# Tuning a nanobody against a nitrogen fixation protein

A loop glycine was the most distinctive residue of this site on the nitrogen fixation protein from Candidatus Thiodictyon syntrophicum. Having no side chain, it left its backbone open to the binder, a 113-residue nanobody.

Target sequence: MKIAIATKDYTRVAGHAGQARHWLLYDSEAQGPQPVRVELPKAQVFHHWEGEGPHPLDGICAIVAGSAGEGFRRRMAKQGVELLLTGEPDADRALRSVLSGEVLPDPGFDPGMLLCRLRDLFSKH

Starting nanobody: QVQLQESGGGLVQPGGSLRLSCAASGTNFSRSIMGWYRQAPGKERELVASILSNGRTNYAESVEGRFTISRDNVKNTLYLQMNSLKPEDTAMYYCRDIIRNSWGQGTQVTVSS

Co-folded model of the target and the binder:
Amino acid sequence: MKIAIATKDYTRVAGHAGQARHWLLYDSEAQGPQPVRVELPKAQVFHHWEGEGPHPLDGICAIVAGSAGEGFRRRMAKQGVELLLTGEPDADRALRSVLSGEVLPDPGFDPGMLLCRLRDLFSKH
Amino acid sequence: QVQLQESGGGLVQPGGSLRLSCAASGTNFSRSIMGWYRQAPGKERELVASILSNGRTNYAESVEGRFTISRDNVKNTLYLQMNSLKPEDTAMYYCRDIIRNSWGQGTQVTVSS
């Protein structure tokens, strides 16, 4: 099972999951230290990704992020990828909470910020 | 849509055993992380145990060695075997699909002398 955390800098949970370049990737079947750091090439950032060929985050069952647009949510749902939105700022803590079952904090209550992020995601399609 | 239905709760004497079940539907059960939680009156809901898709388990310290979480990916059912029950284990017990953040309705466990 693979879980990805959208991050700003590998340490902080990022908003705008569809625009994130820096990810933590947890793989329950992998050998060695987990999670691993993944930097997406610009063309493979999900907002830009056409969906053809291999992707560094292939096979994930879930994404953790601070926010995501409705279009991104629908795209992930079609691929069977769950989207977990949270106000938890620490990426390692967010991952540990998902794996242990500790309840993640809800995302922030700023509807204007959320609407701006949604507008940006839709306008780039 | 995820649907989770708990069963197996009831009244039991201290030192007794119960087995809770959670039937799951509308989810990719074999690819999810599942958990049991409990809430006593006036307390916050707390994690009891969780199990990853690969079978790795995690337990609250207060139940480790007494409770066993397990899953049947063919029947899409989560289990909690509760042994050596104590009055402190009295609570409403909830099943959760952690990946989908979906909760069942709960089943009451009451441990009283």

Numbering runs sequentially along each chain, without an antibody scheme. The glycine, target Gly101, lay beside a hydrophobic patch formed by target Met1, Val98 and Leu99, and the site also included the acidic Glu82. Every verdict on binding below came from scoring predicted structures, so neither structures nor outcomes were measured. A script chose the mutations, and each candidate was compared with the best so far, the working design.

## 1. S53Y and I98D

Together, S53Y and I98D were computed to be strongly unfavorable. Binder Ser53 in CDR2 had only grazed target Met1, while Ile98 in CDR3 had rested against target Gly101. The candidate could not be placed reliably. A bulky ring or a partly buried charge might have been responsible, but the two were not separated.

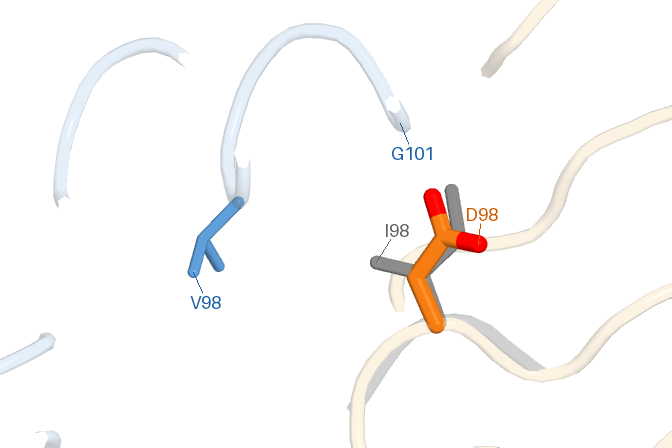
I98D overlaid on the earlier pose near target Val98 and Gly101, with the old side chain gray, the new one orange and target residues blue. Only one of the repeated predictions is pictured each time, with dashes for its possible hydrogen bonds; the text goes by what most predictions agree on, which may be fewer bonds.

## 2. I33H

The CDR1 mutation I33H came out about neutral and was not kept. Binder Ile33 had covered target Met1, Val98 and Leu99. Histidine still leaned on Met1 and Leu99 and hydrogen bonded to the backbone of Val98 and Leu99, but binder Ile99 lost touch with target Ala62. The new bonds may have just offset the lost packing and the cost of burying a polar ring.

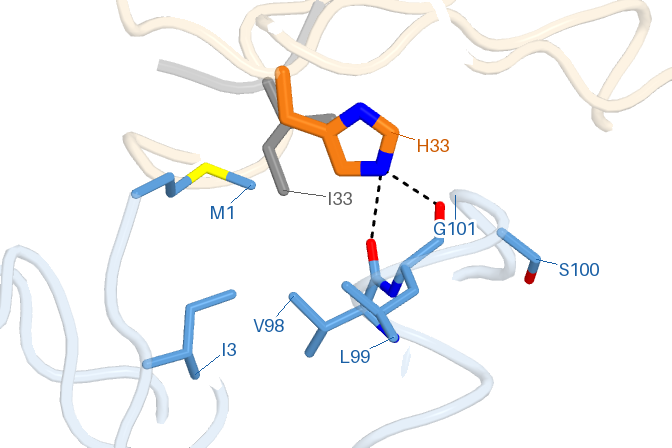
I33H among target Met1, Ile3, Val98 and Leu99.

## 3. S50D

S50D was computed to be highly unfavorable. Binder Ser50 in CDR2 had hydrogen bonded to the backbone of target Ser100, and with aspartate no dependable complex emerged. A serine hydroxyl can donate a hydrogen bond, whereas a carboxylate cannot and may have been repelled by backbone oxygens.

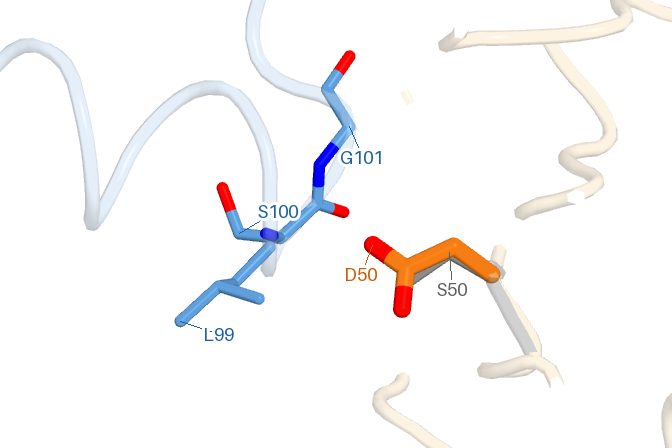
S50D overlaid on the earlier pose beside target Leu99, Ser100 and Gly101.

## 4. R96Q

For R96Q, the computed result was very unfavorable. Binder Arg96 in CDR3 had hydrogen bonded to the backbone of target Gly101, and the glutamine candidate had no trustworthy placement. The shorter, neutral side chain probably lacked the reach or charge to replace it.

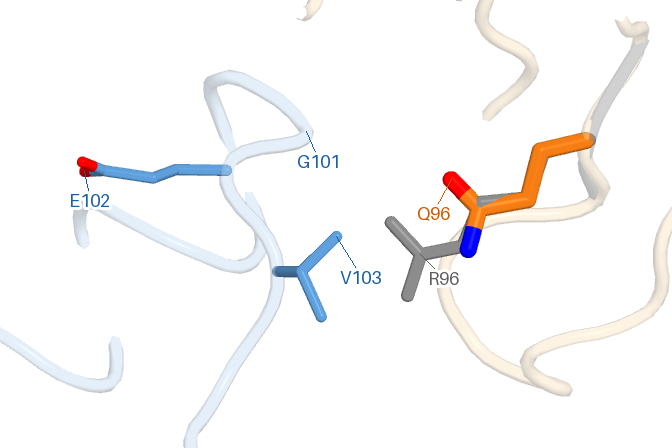
R96Q overlaid on the earlier pose near target Gly101, Glu102 and Val103.

## 5. L52I and R100P

Pairing L52I with R100P was computed to be sharply unfavorable. Binder Leu52 in CDR2 had sat against target Leu99, and Arg100 in CDR3 had formed a salt bridge with target Glu82. How the candidate would sit was uncertain. Proline removed a charge and restricted the backbone, while isoleucine moved a branch point, and either could have hurt.

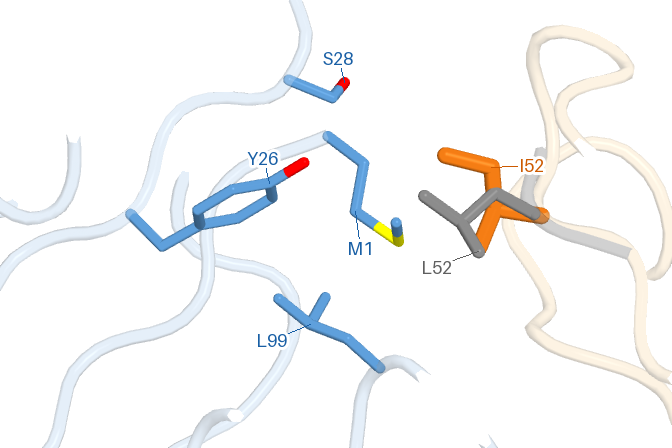
L52I overlaid on the earlier pose near target Met1, Tyr26, Ser28 and Leu99.

## 6. S53T

S53T was computed to be unfavorable. Threonine's extra methyl group came with firmer contact against target Met1, which binder Ser53 had only brushed. That added contact did not explain the decline.

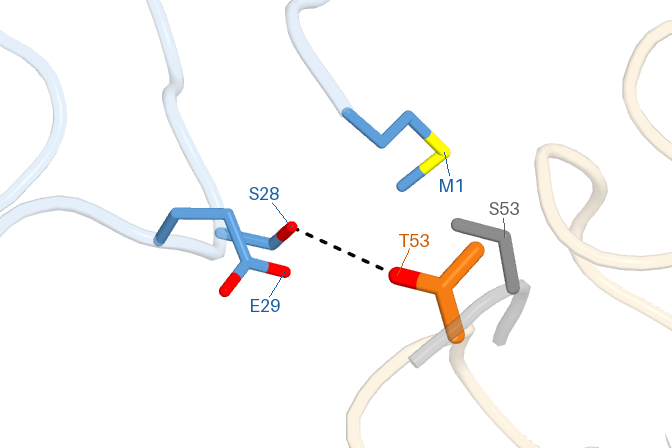
S53T beside target Met1, Ser28 and Glu29.

## 7. I33V and S50G

The candidate carrying I33V and S50G was computed to be unfavorable by a wide margin, and it gave no reliable binding geometry. Valine shortened the binder side chain covering target Met1, Val98 and Leu99, while glycine removed the hydroxyl near the backbone of target Ser100. Both losses were plausible causes, but neither was tested alone.

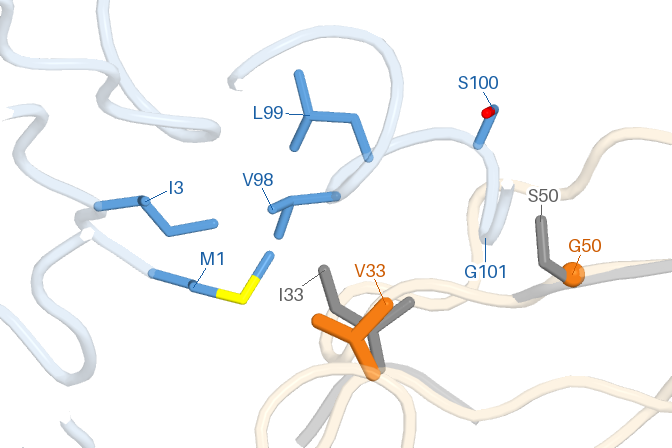
I33V and S50G overlaid on the earlier pose near target Met1, Val98, Leu99 and Ser100.

## 8. R100S

On its own, R100S was computed to be strongly unfavorable, leaving the starting nanobody as the working design. Binder Arg100 had lain against target Glu82 and paired with its charge. With small, neutral serine no convincing complex was predicted, suggesting that this pairing helped hold CDR3 in place.

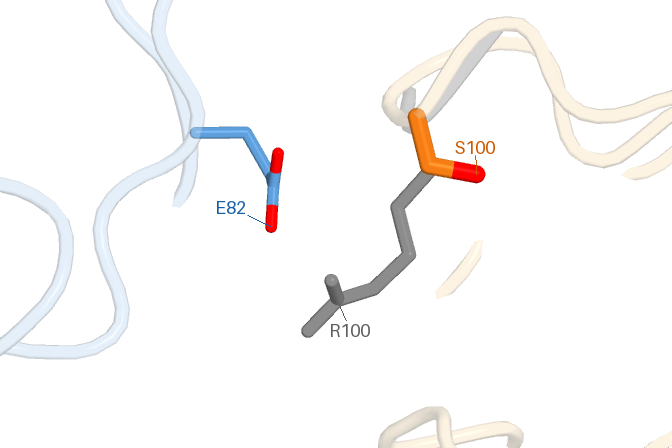
R100S overlaid on the earlier pose beside target Glu82.

## 9. I99F

I99F was computed to be favorable and entered the working design. Binder Ile99 in CDR3 had contacted target Ala62 and Glu82. Phenylalanine kept both and also reached target Met1, Ile3, Leu84 and Val98, apparently filling a hydrophobic hollow that isoleucine had left partly empty. Elsewhere, binder Asn54 gained a hydrogen bond to target Glu29.

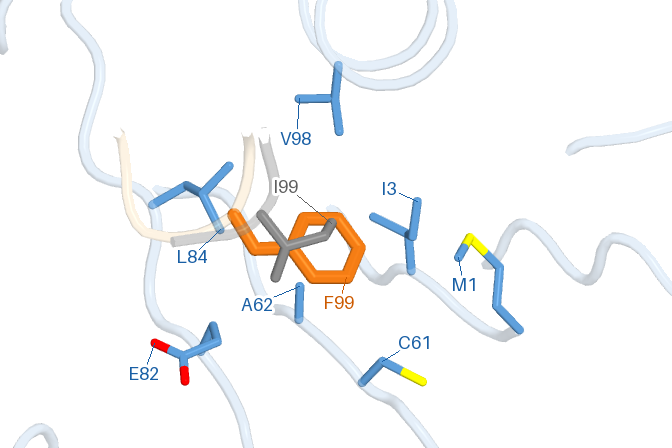
I99F among target Met1, Ile3, Ala62, Glu82, Leu84 and Val98.

## 10. S53P

The computed effect of S53P was favorable, and it was carried forward. Proline settled against target Met1, which serine had hardly reached, although binder Phe99 lost contact with target Leu84. Threonine had also met Met1, before I99F was present, yet fared worse. The benefit may therefore have come from proline's shape or its stiffening of CDR2.

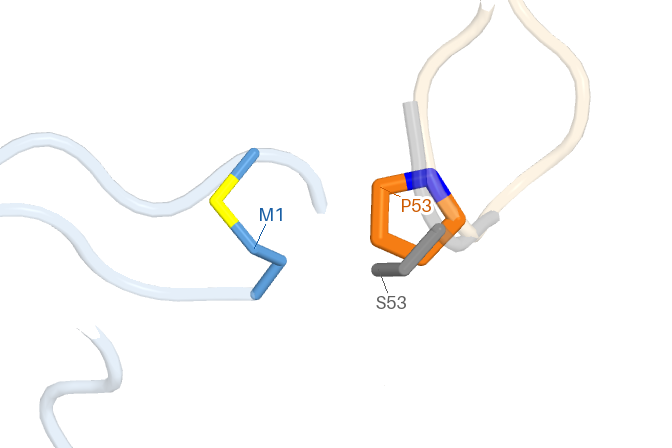
S53P beside target Met1.

## 11. R31Y

R31Y in CDR1 was computed to be severely unfavorable. Binder Arg31 had hydrogen bonded to the backbone of target Ile60 and lain against Cys61. Tyrosine lost both interactions and merely skimmed target Met1. Its rigid ring probably could not follow the flexible arginine's path to that loop.

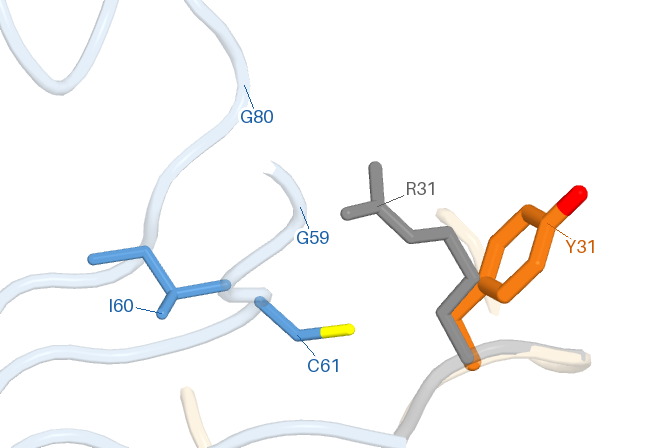
R31Y near target Gly59, Ile60, Cys61 and Gly80.

## 12. N28Q and I98V

Together, N28Q and I98V were computed to be favorable, and both joined the working design. In CDR1, binder Asn28 had grazed target Gly80, and glutamine lightly touched Glu82 as well. At binder position 98, isoleucine's packing against target Gly101 gave way to valine's faint contacts with target Leu84, Val98 and Gly101. These marginal contacts did not explain the gain, and neither mutation could be credited alone.

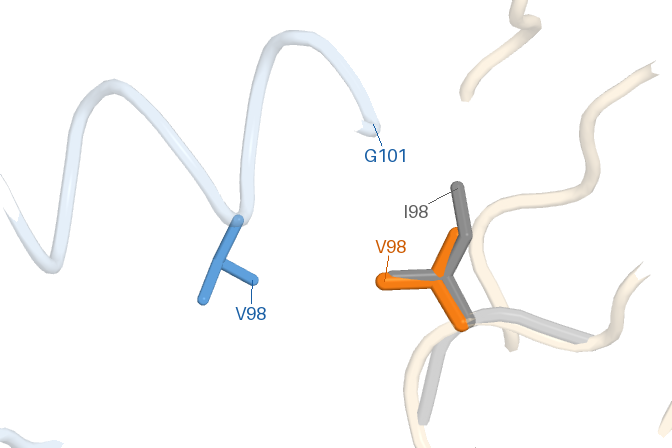
Binder mutation I98V near target Val98 and Gly101.

## 13. S50N

S50N was computed to be unfavorable. Asparagine kept the hydrogen bond to the backbone of target Ser100 and added one to that of Leu99. However, binder Leu47 lost its packing against target Glu102, and binder Asn58 lost its bond to the target Ser100 backbone. The larger side chain seemed to gain its contact at its neighbors' expense.

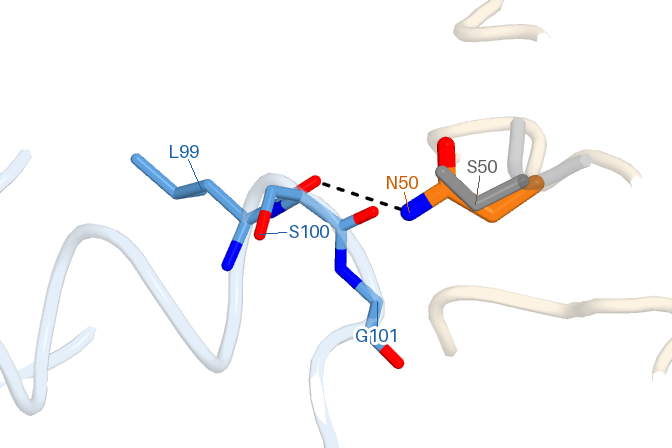
S50N beside target Leu99, Ser100 and Gly101.

## 14. R100K

With R100K, the computed outcome was essentially unchanged, so arginine stayed. Lysine preserved both the packing and the salt bridge with target Glu82. Set beside the serine result, this suggested that a long, positive side chain mattered more than arginine's particular shape.

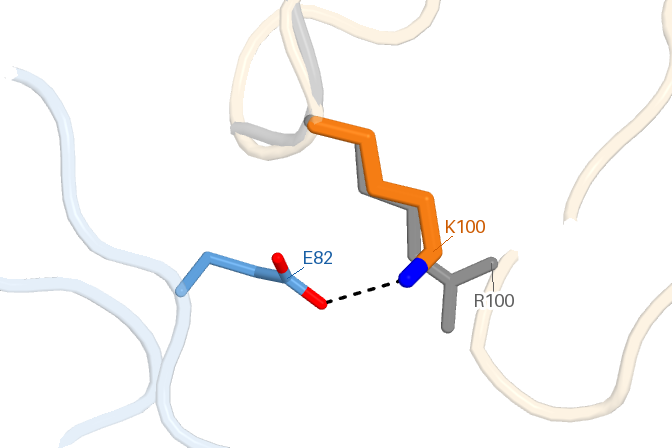
R100K beside target Glu82.

## 15. R56L and N101A

Combining R56L and N101A was computed to be unfavorable. Binder Arg56 in CDR2 had hydrogen bonded to target Tyr26, and Asn101 in CDR3 had brushed target Leu84. Neither replacement held a consistent contact, though binder Leu52 gained packing against target Leu99. The lost hydrogen bond was a plausible cause, but the paired change left that open.

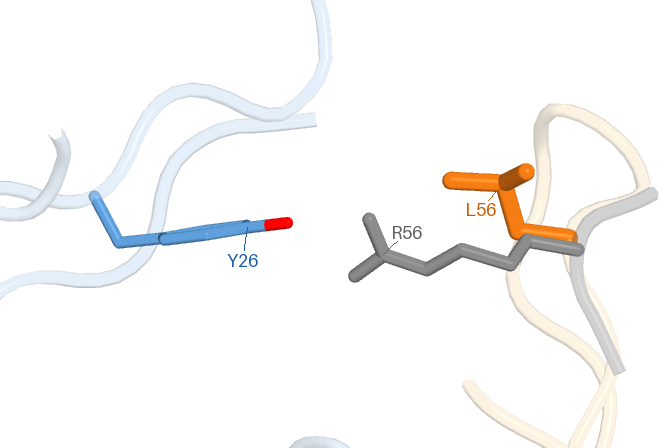
R56L near target Tyr26.

## 16. R96N

R96N was computed to be heavily unfavorable. Without the binder arginine that had bonded to the backbone of target Gly101, the nanobody could not be positioned with confidence. As with glutamine, a shorter neutral amide appeared unable to do the same job.

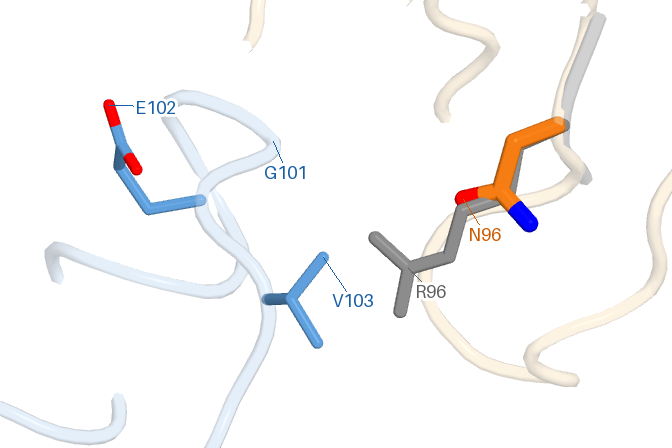
R96N overlaid on the earlier pose near target Gly101, Glu102 and Val103.

## The final design

The best design overall was candidate 12, carrying N28Q, S53P, I98V and I99F. It was computed to be far more favorable than the start, with a confidently predicted interface.

Final sequence: QVQLQESGGGLVQPGGSLRLSCAASGTQFSRSIMGWYRQAPGKERELVASILPNGRTNYAESVEGRFTISRDNVKNTLYLQMNSLKPEDTAMYYCRDVFRNSWGQGTQVTVSS

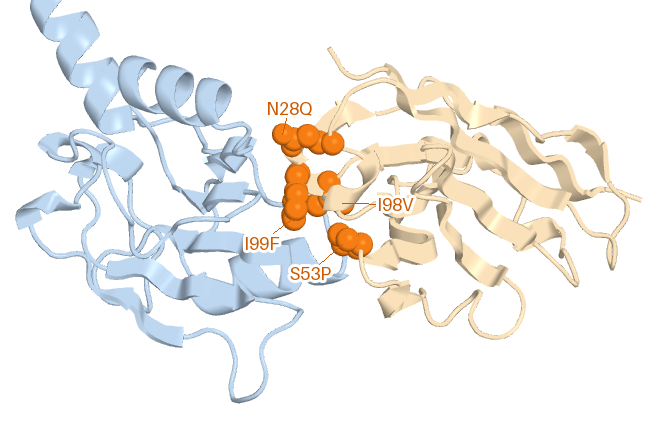
The final complex, with the target pale blue, the binder pale orange and side chains that differ from the start as orange spheres.

## What this target wanted from a binder

The predictions favored hydrophobic cover around target Met1. An aromatic ring suited binder position 99, proline suited position 53, and isoleucine or histidine served about equally at 33. Binder Gln28 and Val98 were favored as a pair.

They also favored hydrogen bonds to the target's exposed loop backbone, with long arginines at binder positions 31 and 96 and a small serine at 50. Opposite target Glu82, binder position 100 did well with either arginine or lysine. Binder Arg56 bonded to target Tyr26, while framework Tyr37, Leu47 and Trp103 lined the target's Gly101 loop but were never varied.

The predictions argued against neutral amides at binder position 96, tyrosine at 31, aspartate or asparagine at 50, threonine at 53, and loss of the long, positive side chain at 100. An added contact alone was a poor guide, particularly when it came at the cost of an existing backbone hydrogen bond.